Biochemist: The target is a CENP-V/GFA domain-containing protein from Sphingomonadales: MTEAVRHASCRCGQVRMTCTGEPIRVSVCHCRECKARSGSAFAAQVRFPAGQVRINGEEKAKMWQYTGASGNTADFFFCGTCGSGVWYRARPYHDAYAIPLGNFEPGHGFVPDYSVYEERMEPWVSIAGDGIEHYD

The starting nanobody is: EVQLVESGGGLVQPGGSLRLSCAASGFTFSRYEMSWVRQAPGKGLEWVSYISNRRGITNYADSVKGRFTISRDNSKNTLYLQMNSLRAEDTASYYCARDDLRDEGFGVWGQGTLVTVSS

Predicted starting complex, target first:
């Protein structure tokens, strides 16, 4: 059986993620924290089970830990050389890597399952696609 | 009001089996991804299993892989965990958790059902 393989990296290529099979989900988030984290009008990320992700160059990544209002923590990793965010992991949430969608090489084929916090979506943004569920 | 209610826990011998159920109400169950999380006495929370709604994907912690099976019946608004080949290490309170579709963890929890594995 042949599973899909997708590749993602930081901007300089030193931190690389190889993802096999299908992700748990693909999401877009318009909340303030995700905008601040990504530096974008919204964040888009792909979540894979940890066993489906192989990381090369992880020693070149730096980590910043965030604790949310709920008390849950997430560890955000970024390339120490070029600054690109590369993955994050929430605890104790299902041993998984969340990888910025924009870090994947072209042709990955990901389409969002969800677009959340749309009450905070920038007024010029629209998330289009059949089958995408929209949430405020 | 959103509710998750676990049931099916109890005392079982090592090597035995149990099936846990989680009844969901107050929300559209079929729209949410679900997990089982457990807490052994005196320990922190440990994620056990995940089932997606949209992608047909299940996943398991290494400690239970091959022994536990997560499933759901959207017509009955119910999440299940079939636990086989139980070990003393599986003794814990088991919680049903709804993924609120965010990366901050689980937003809705049940009260738990106790599973005790001992001779």
């Amino acid at each position: 059986m042949t599973e899909a393989v997708r590749h993602a990296s930081c901007r300089c290529g030193q931190v690389r993620m190889t993802c096999t099979g299908e992700p748990i989900r693909v999401s877009v988030c318009h909340c303030r924290e995700c905008k601040a984290r990504s530096g974008s009008a919204f964040a888009a990320q792909v979540r894979f089970p940890a066993g489906q992700v192989r990381i090369n160059g992880e020693e070149k990544a730096k980590m910043w830990q965030y604790t949310g209002a709920s008390g849950n923590t997430a560890d955000f990793f970024f390339c120490g050389t070029c600054g690109s965010g590369v993955w994050y992991r929430a605890r104790p949430y299902h041993d998984a890597y969340a990888i910025p969608l924009g870090n994947f090489e072209p042709g990955h084929g990901f389409v969002p399952d969800y677009s959340v916090y749309e009450e905070r979506m920038e007024p010029w943004v629209s998330i289009a696609g059949d089958g995408i569920e929209h949430y405020d | 009001e959103v509710q998750l209610v676990e049931s099916g826990g109890g005392l079982v011998q090592p090597g035995g089996s149990l099936r846990l159920s989680c009844a969901a109400s107050g929300f559209t169950f079929s729209r949410y991804e679900m997990s089982w999380v457990r807490q052994a006495p005196g320990k922190g929370l440990e994620w056990v299993s995940y089932i997606s709604n949209r992608r047909g994907i299940t996943n398991y912690a290494d400690s239970v892989k091959g022994r536990f099976t997560i499933s759901r019946d959207n017509s009955k608004n119910t999440l299940y965990l079939q636990m086989n080949s139980l070990r003393a290490e599986d003794t814990a309170s088991y919680y049903c958790a709804r993924d609120d579709l965010r990366d901050e963890g689980f937003g809705v929890w049940g009260q738990g059902t106790l599973v005790t594995v001992s001779s």

Structural biologist: All the structures and binding changes here are computational predictions, not measurements.

Biochemist: Numbering straight along each chain, the first candidate swaps the binder's arginine 31 to methionine, in CDR1. What happens?

Structural biologist: Arg31 rests against the target's Tyr135. With methionine, the nanobody is predicted to bind worse. No reliable binding arrangement emerges, so I can only suggest that this spot prefers a more polar side chain.

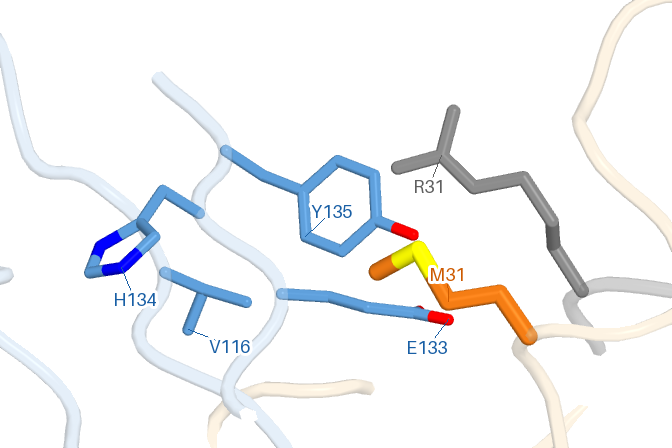
Arginine 31 to methionine near Glu133 and Tyr135, with the old side chain gray, the new one orange and target residues blue. Here and below, any dashes link polar atoms that lie close in one sampled model; the discussion ignores those that don't recur across predictions.

Biochemist: Back on the starting design, what about tyrosine 32 to tryptophan, glutamate 33 to glutamine and arginine 55 to tryptophan?

Structural biologist: In CDR1, Tyr32 has no steady contact, while Glu33 forms a salt bridge with target Arg25. In CDR2, Arg55 lies against target Pro23 and pairs with Asp113. This candidate is expected to be a weaker binder. Its placement is uncertain; losing both charge pairs could explain the result, though no single swap can be blamed.

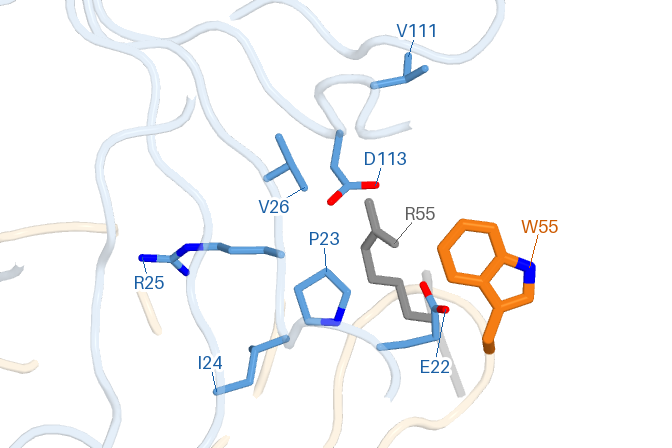
Arginine 55 to tryptophan, overlaid on the earlier pose, near target Pro23 and Asp113.

Biochemist: And arginine 102 to glutamate, in CDR3?

Structural biologist: Arg102 leans on target Tyr117. The charge-reversed version is predicted to bind worse, with no dependable pose. Arginine can interact favorably with an aromatic ring, and the shorter, negative glutamate may be a poor substitute.

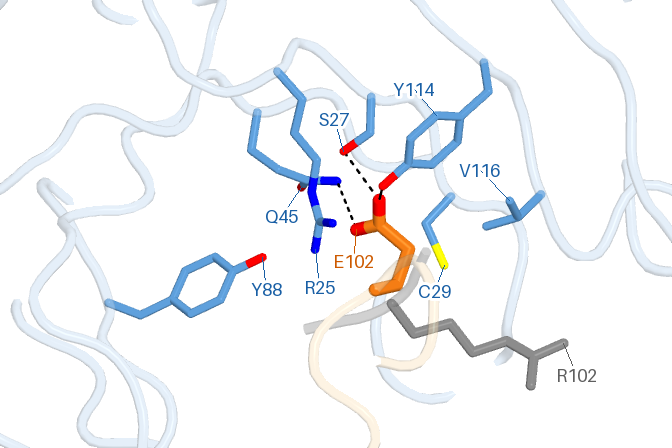
Arginine 102 to glutamate, with target Arg25, Tyr88 and Tyr114.

Biochemist: Suppose we swap arginine 31 to tyrosine.

Structural biologist: That again replaces the side chain touching target Tyr135, and the result is expected to be a weaker binder. Two tyrosines could stack in principle, but there is no trustworthy structure to support that here. Bulky neutral residues seem ill-suited to this position.

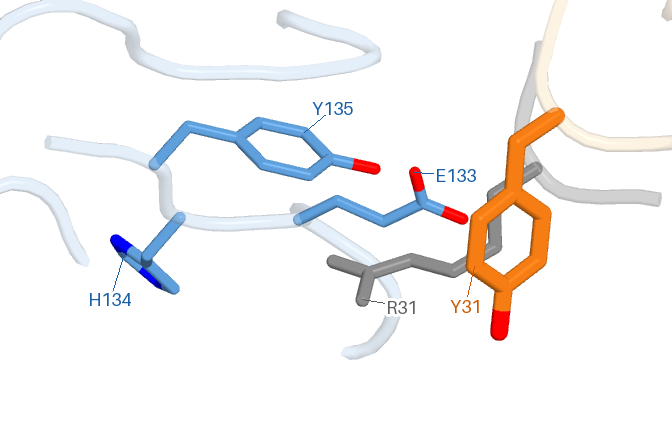
Arginine 31 to tyrosine, with target Glu133, His134 and Tyr135.

Biochemist: How about glutamate 33 to tyrosine, arginine 102 to phenylalanine and glutamate 104 to threonine together?

Structural biologist: Glu33 pairs with target Arg25, Arg102 meets target Tyr117, and CDR3's Glu104 only grazes target Asn72. The combination is predicted to bind worse and cannot be placed reliably. The lost charge at 33 is a plausible cause, but three charges disappear at once.

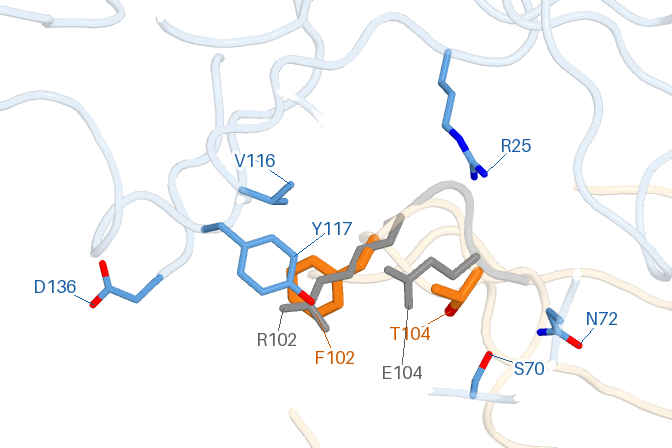
Arginine 102 to phenylalanine and glutamate 104 to threonine, with target Asn72 and Tyr117.

Biochemist: What of glutamate 33 to phenylalanine, serine 52 to alanine and arginine 55 to tyrosine?

Structural biologist: Glu33 and Arg55 bridge to the target's Arg25 and Asp113, respectively, and CDR2's Ser52 brushes its Ile24. This one is expected to be a weaker binder. Its contacts are unresolved, but the aromatic rings presumably fail to make up for the salt bridges.

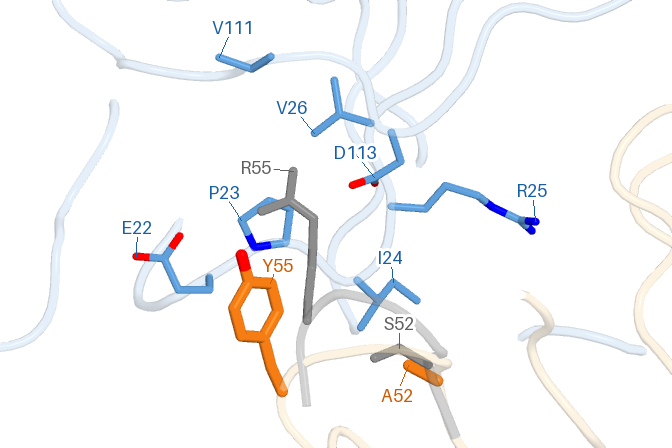
Arginine 55 to tyrosine and serine 52 to alanine, with target Pro23, Ile24 and Asp113.

Biochemist: And arginine 55 to isoleucine alone?

Structural biologist: That isolates the residue touching target Pro23 and Asp113. The candidate is predicted to bind worse, with no settled orientation. Isoleucine could offer proline a nonpolar surface, but it cannot pair with aspartate, which may matter more.

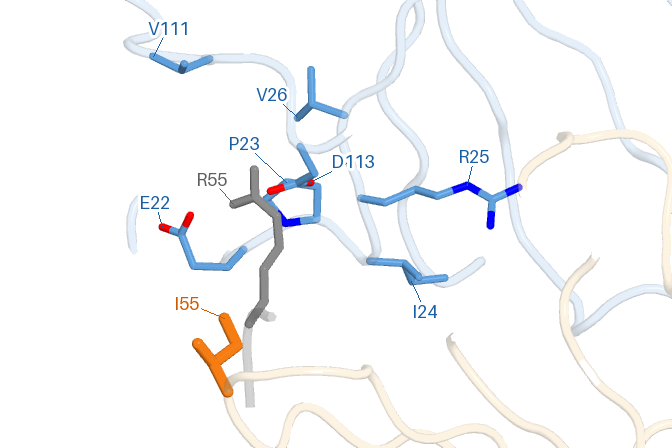
Arginine 55 to isoleucine, overlaid on the earlier pose, near target Pro23 and Asp113.

Biochemist: What follows from tyrosine 50 to valine, arginine 102 to glutamate and aspartate 103 to asparagine?

Structural biologist: CDR2's Tyr50 sits against target Ile24 and His94, and Arg102 against target Tyr117. CDR3's Asp103 bridges to target Arg25 and Arg47 and touches Tyr88. The nanobody is expected to be a weaker binder, and its position is unclear. Glutamate 102 is already unfavorable alone, so any cost of losing the ring or the acid cannot be separated out.

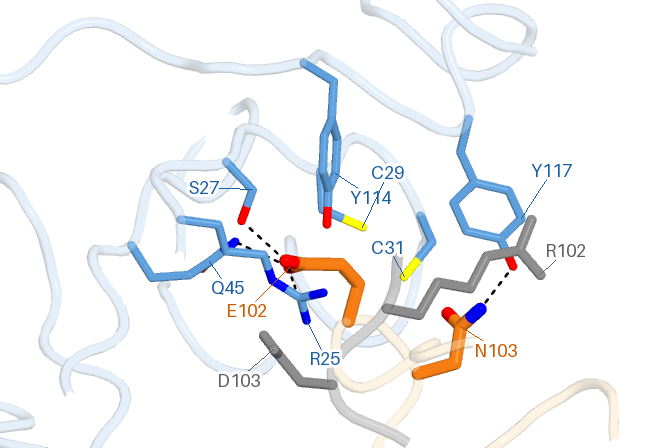
Arginine 102 to glutamate and aspartate 103 to asparagine, with target Arg25, Tyr114 and Tyr117.

Biochemist: How does arginine 55 to aspartate fare?

Structural biologist: Here an acid replaces the partner of target Asp113, and the candidate is predicted to bind worse. No convincing complex forms in the prediction. Like charges may repel, though every replacement tried at 55 shares the loss of a long, positive side chain.

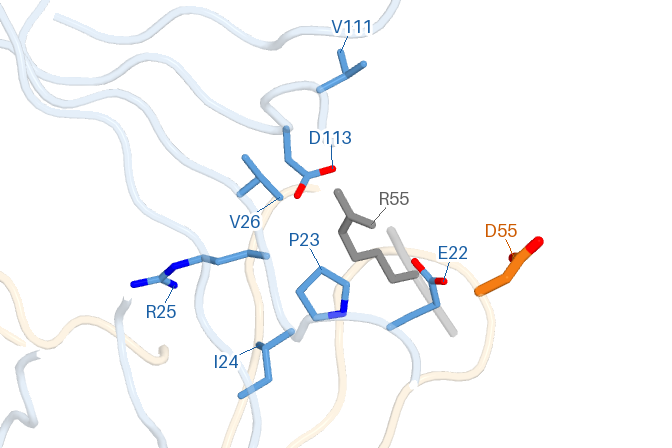
Arginine 55 to aspartate, overlaid on the earlier pose, near target Glu22, Pro23 and Asp113.

Biochemist: What about isoleucine 57 to valine, in CDR2?

Structural biologist: Ile57 just skims target Pro23 and Ile24. The valine version is predicted to bind better and becomes the running best. Val57 still grazes Ile24, while binder Asn59 gains a hydrogen bond to the backbone of target Asp95, and binder Arg102 meets target Cys31. Trimming a methyl group may let the loops settle differently.

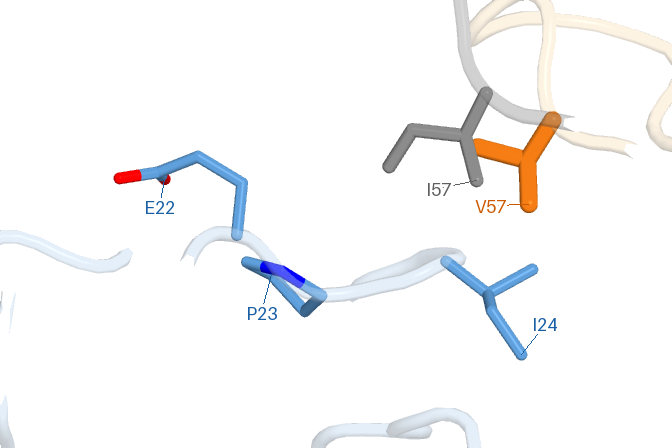
Isoleucine 57 to valine, with target Glu22, Pro23 and Ile24.

Biochemist: Keeping Val57, we swap arginine 31 to serine, phenylalanine 106 to tryptophan and glycine 107 to aspartate. What then?

Structural biologist: Arg31 touches target Tyr135. In CDR3, Phe106 now rests on target Pro92, its backbone hydrogen-bonded to target Asn72, and Gly107 brushes target Ser70 and Asn72. This candidate is expected to be a stronger binder, so all three swaps join the running best.

Ser31 hydrogen-bonds to target Glu133, Trp106 both presses against and hydrogen-bonds to target Tyr93, and Asp107 has no lasting contact. The nanobody shifts: its Tyr50 reaches Tyr93, and its Arg54 bonds to target Asp113 and the Ile24 backbone. Framework Leu45 and Trp47 give up contacts with target Pro92, His94 and Asp95. Serine's small polar group and tryptophan's ring NH plausibly help, but neither is tested alone.

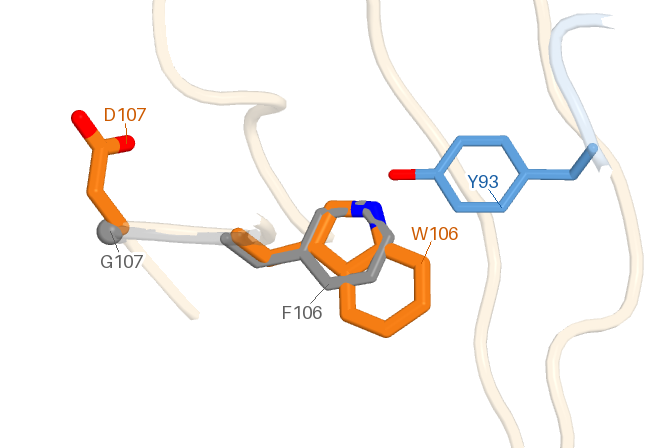
Phenylalanine 106 to tryptophan and glycine 107 to aspartate, with target Tyr93 and the old binder overlaid on the new pose.

Biochemist: From there, what does leucine 101 to proline do?

Structural biologist: CDR3's Leu101 nestles among target Tyr114, Val116 and Tyr135, and its backbone hydrogen-bonds to target Arg25 and Tyr114. With proline, the design is predicted to bind worse than the running best. The Val116 contact and the Tyr114 hydrogen bond vanish, and binder Glu33 loses a salt bridge to target Arg47 as the pose moves. Proline's shorter reach and missing backbone NH are likely reasons.

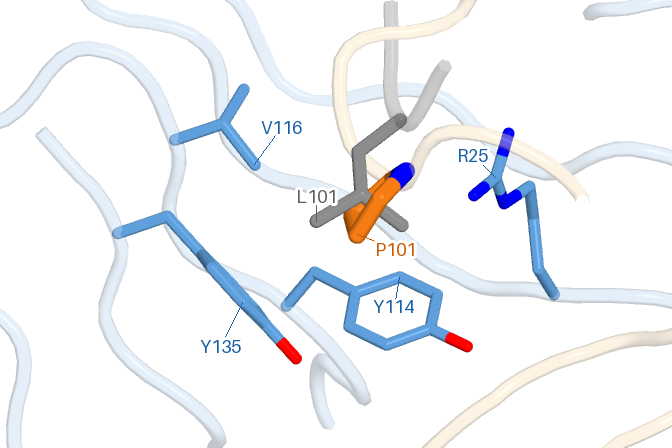
Leucine 101 to proline, with target Arg25, Tyr114, Val116 and Tyr135.

Biochemist: And glutamate 33 to arginine?

Structural biologist: In the running best, Glu33 pairs with both Arg25 and Arg47 of the target. This candidate is expected to be a far weaker binder. It has no credible pose, probably because a positive side chain would face those arginines, turning attraction into repulsion.

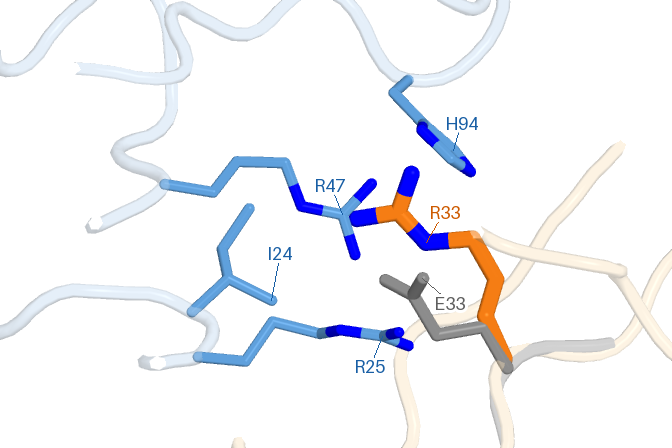
Glutamate 33 to arginine, overlaid on the earlier pose, near target Arg25 and Arg47.

Biochemist: What happens with aspartate 100 to serine, in CDR3?

Structural biologist: Asp100 makes only glancing contact with target Arg25. The serine version is predicted to bind better and becomes the running best. Ser100 touches Arg25 just as lightly, so the contacts don't explain the gain.

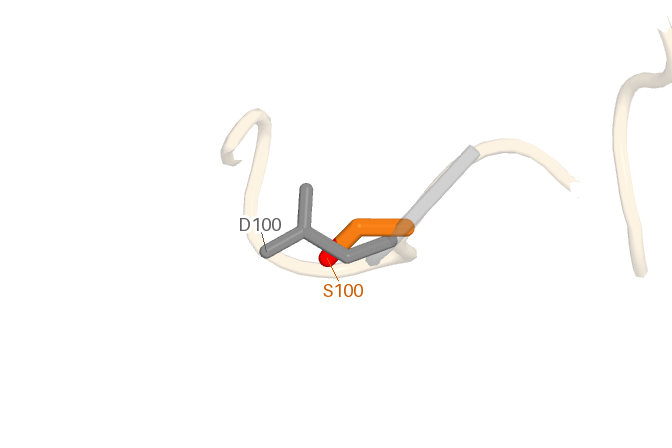
Aspartate 100 to serine, with no target residue close enough to be drawn.

Biochemist: With Ser100 in place, how about asparagine 53 to glutamine, in CDR2?

Structural biologist: Asn53 lightly brushes target Ile24 and Arg25. The candidate is predicted to bind far worse. Gln53 additionally grazes target Asp113 and Tyr114, and its neighbors rearrange. Binder Tyr50 trades target Tyr93 for Ile24, binder Arg54 gains target Glu133 but loses the Ile24 backbone, and binder Glu33 loses target Arg47. The extra methylene may disturb a closely fitted network.

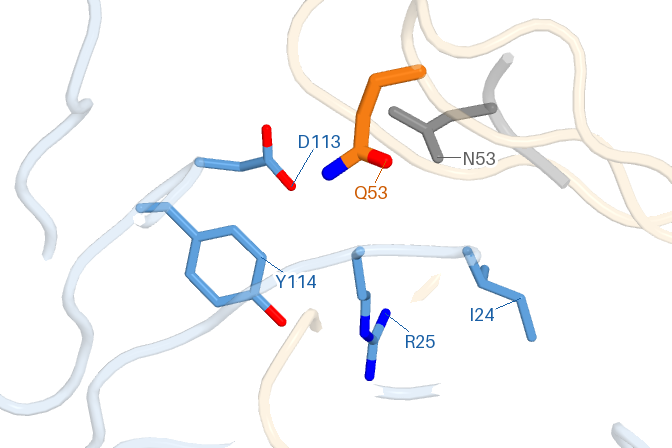
Asparagine 53 to glutamine, with target Ile24, Arg25, Asp113 and Tyr114.

Biochemist: Which design comes out best overall?

Structural biologist: The one carrying Ser31, Val57, Ser100, Trp106 and Asp107, which is predicted to bind far better than the start: EVQLVESGGGLVQPGGSLRLSCAASGFTFSSYEMSWVRQAPGKGLEWVSYISNRRGVTNYADSVKGRFTISRDNSKNTLYLQMNSLRAEDTASYYCARDSLRDEGWDVWGQGTLVTVSS

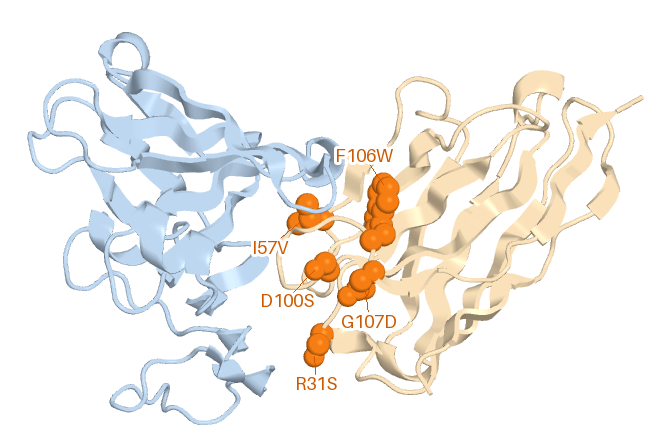
The final complex, with the target pale blue, the binder pale orange and side chains that differ from the start as orange spheres.

Biochemist: So what does this target want from a binder?

Structural biologist: The predictions favor complementary charges: an acid at binder position 33 facing target Arg25 and Arg47, and arginines at 54 and 55. In the final design, Arg54 pairs with target Asp113, while Arg55 meets target Glu22 and the Pro23 backbone.

They also favor covering the target's tyrosines, with binder Leu101 against Tyr114 and Tyr135, binder Arg102 against Tyr117, and the binder's Trp47, Tyr50 and Trp106 around Tyr93, which also hydrogen-bonds to binder Asp99. The best design has small residues at 31, 57 and 100, although Ser31, like Trp106, is supported only as part of a group.

They argue against reversing the charge at 33, 55 or 102, replacing Arg55 with a hydrophobic residue, putting methionine or tyrosine at 31 or proline at 101, and lengthening Asn53 to glutamine.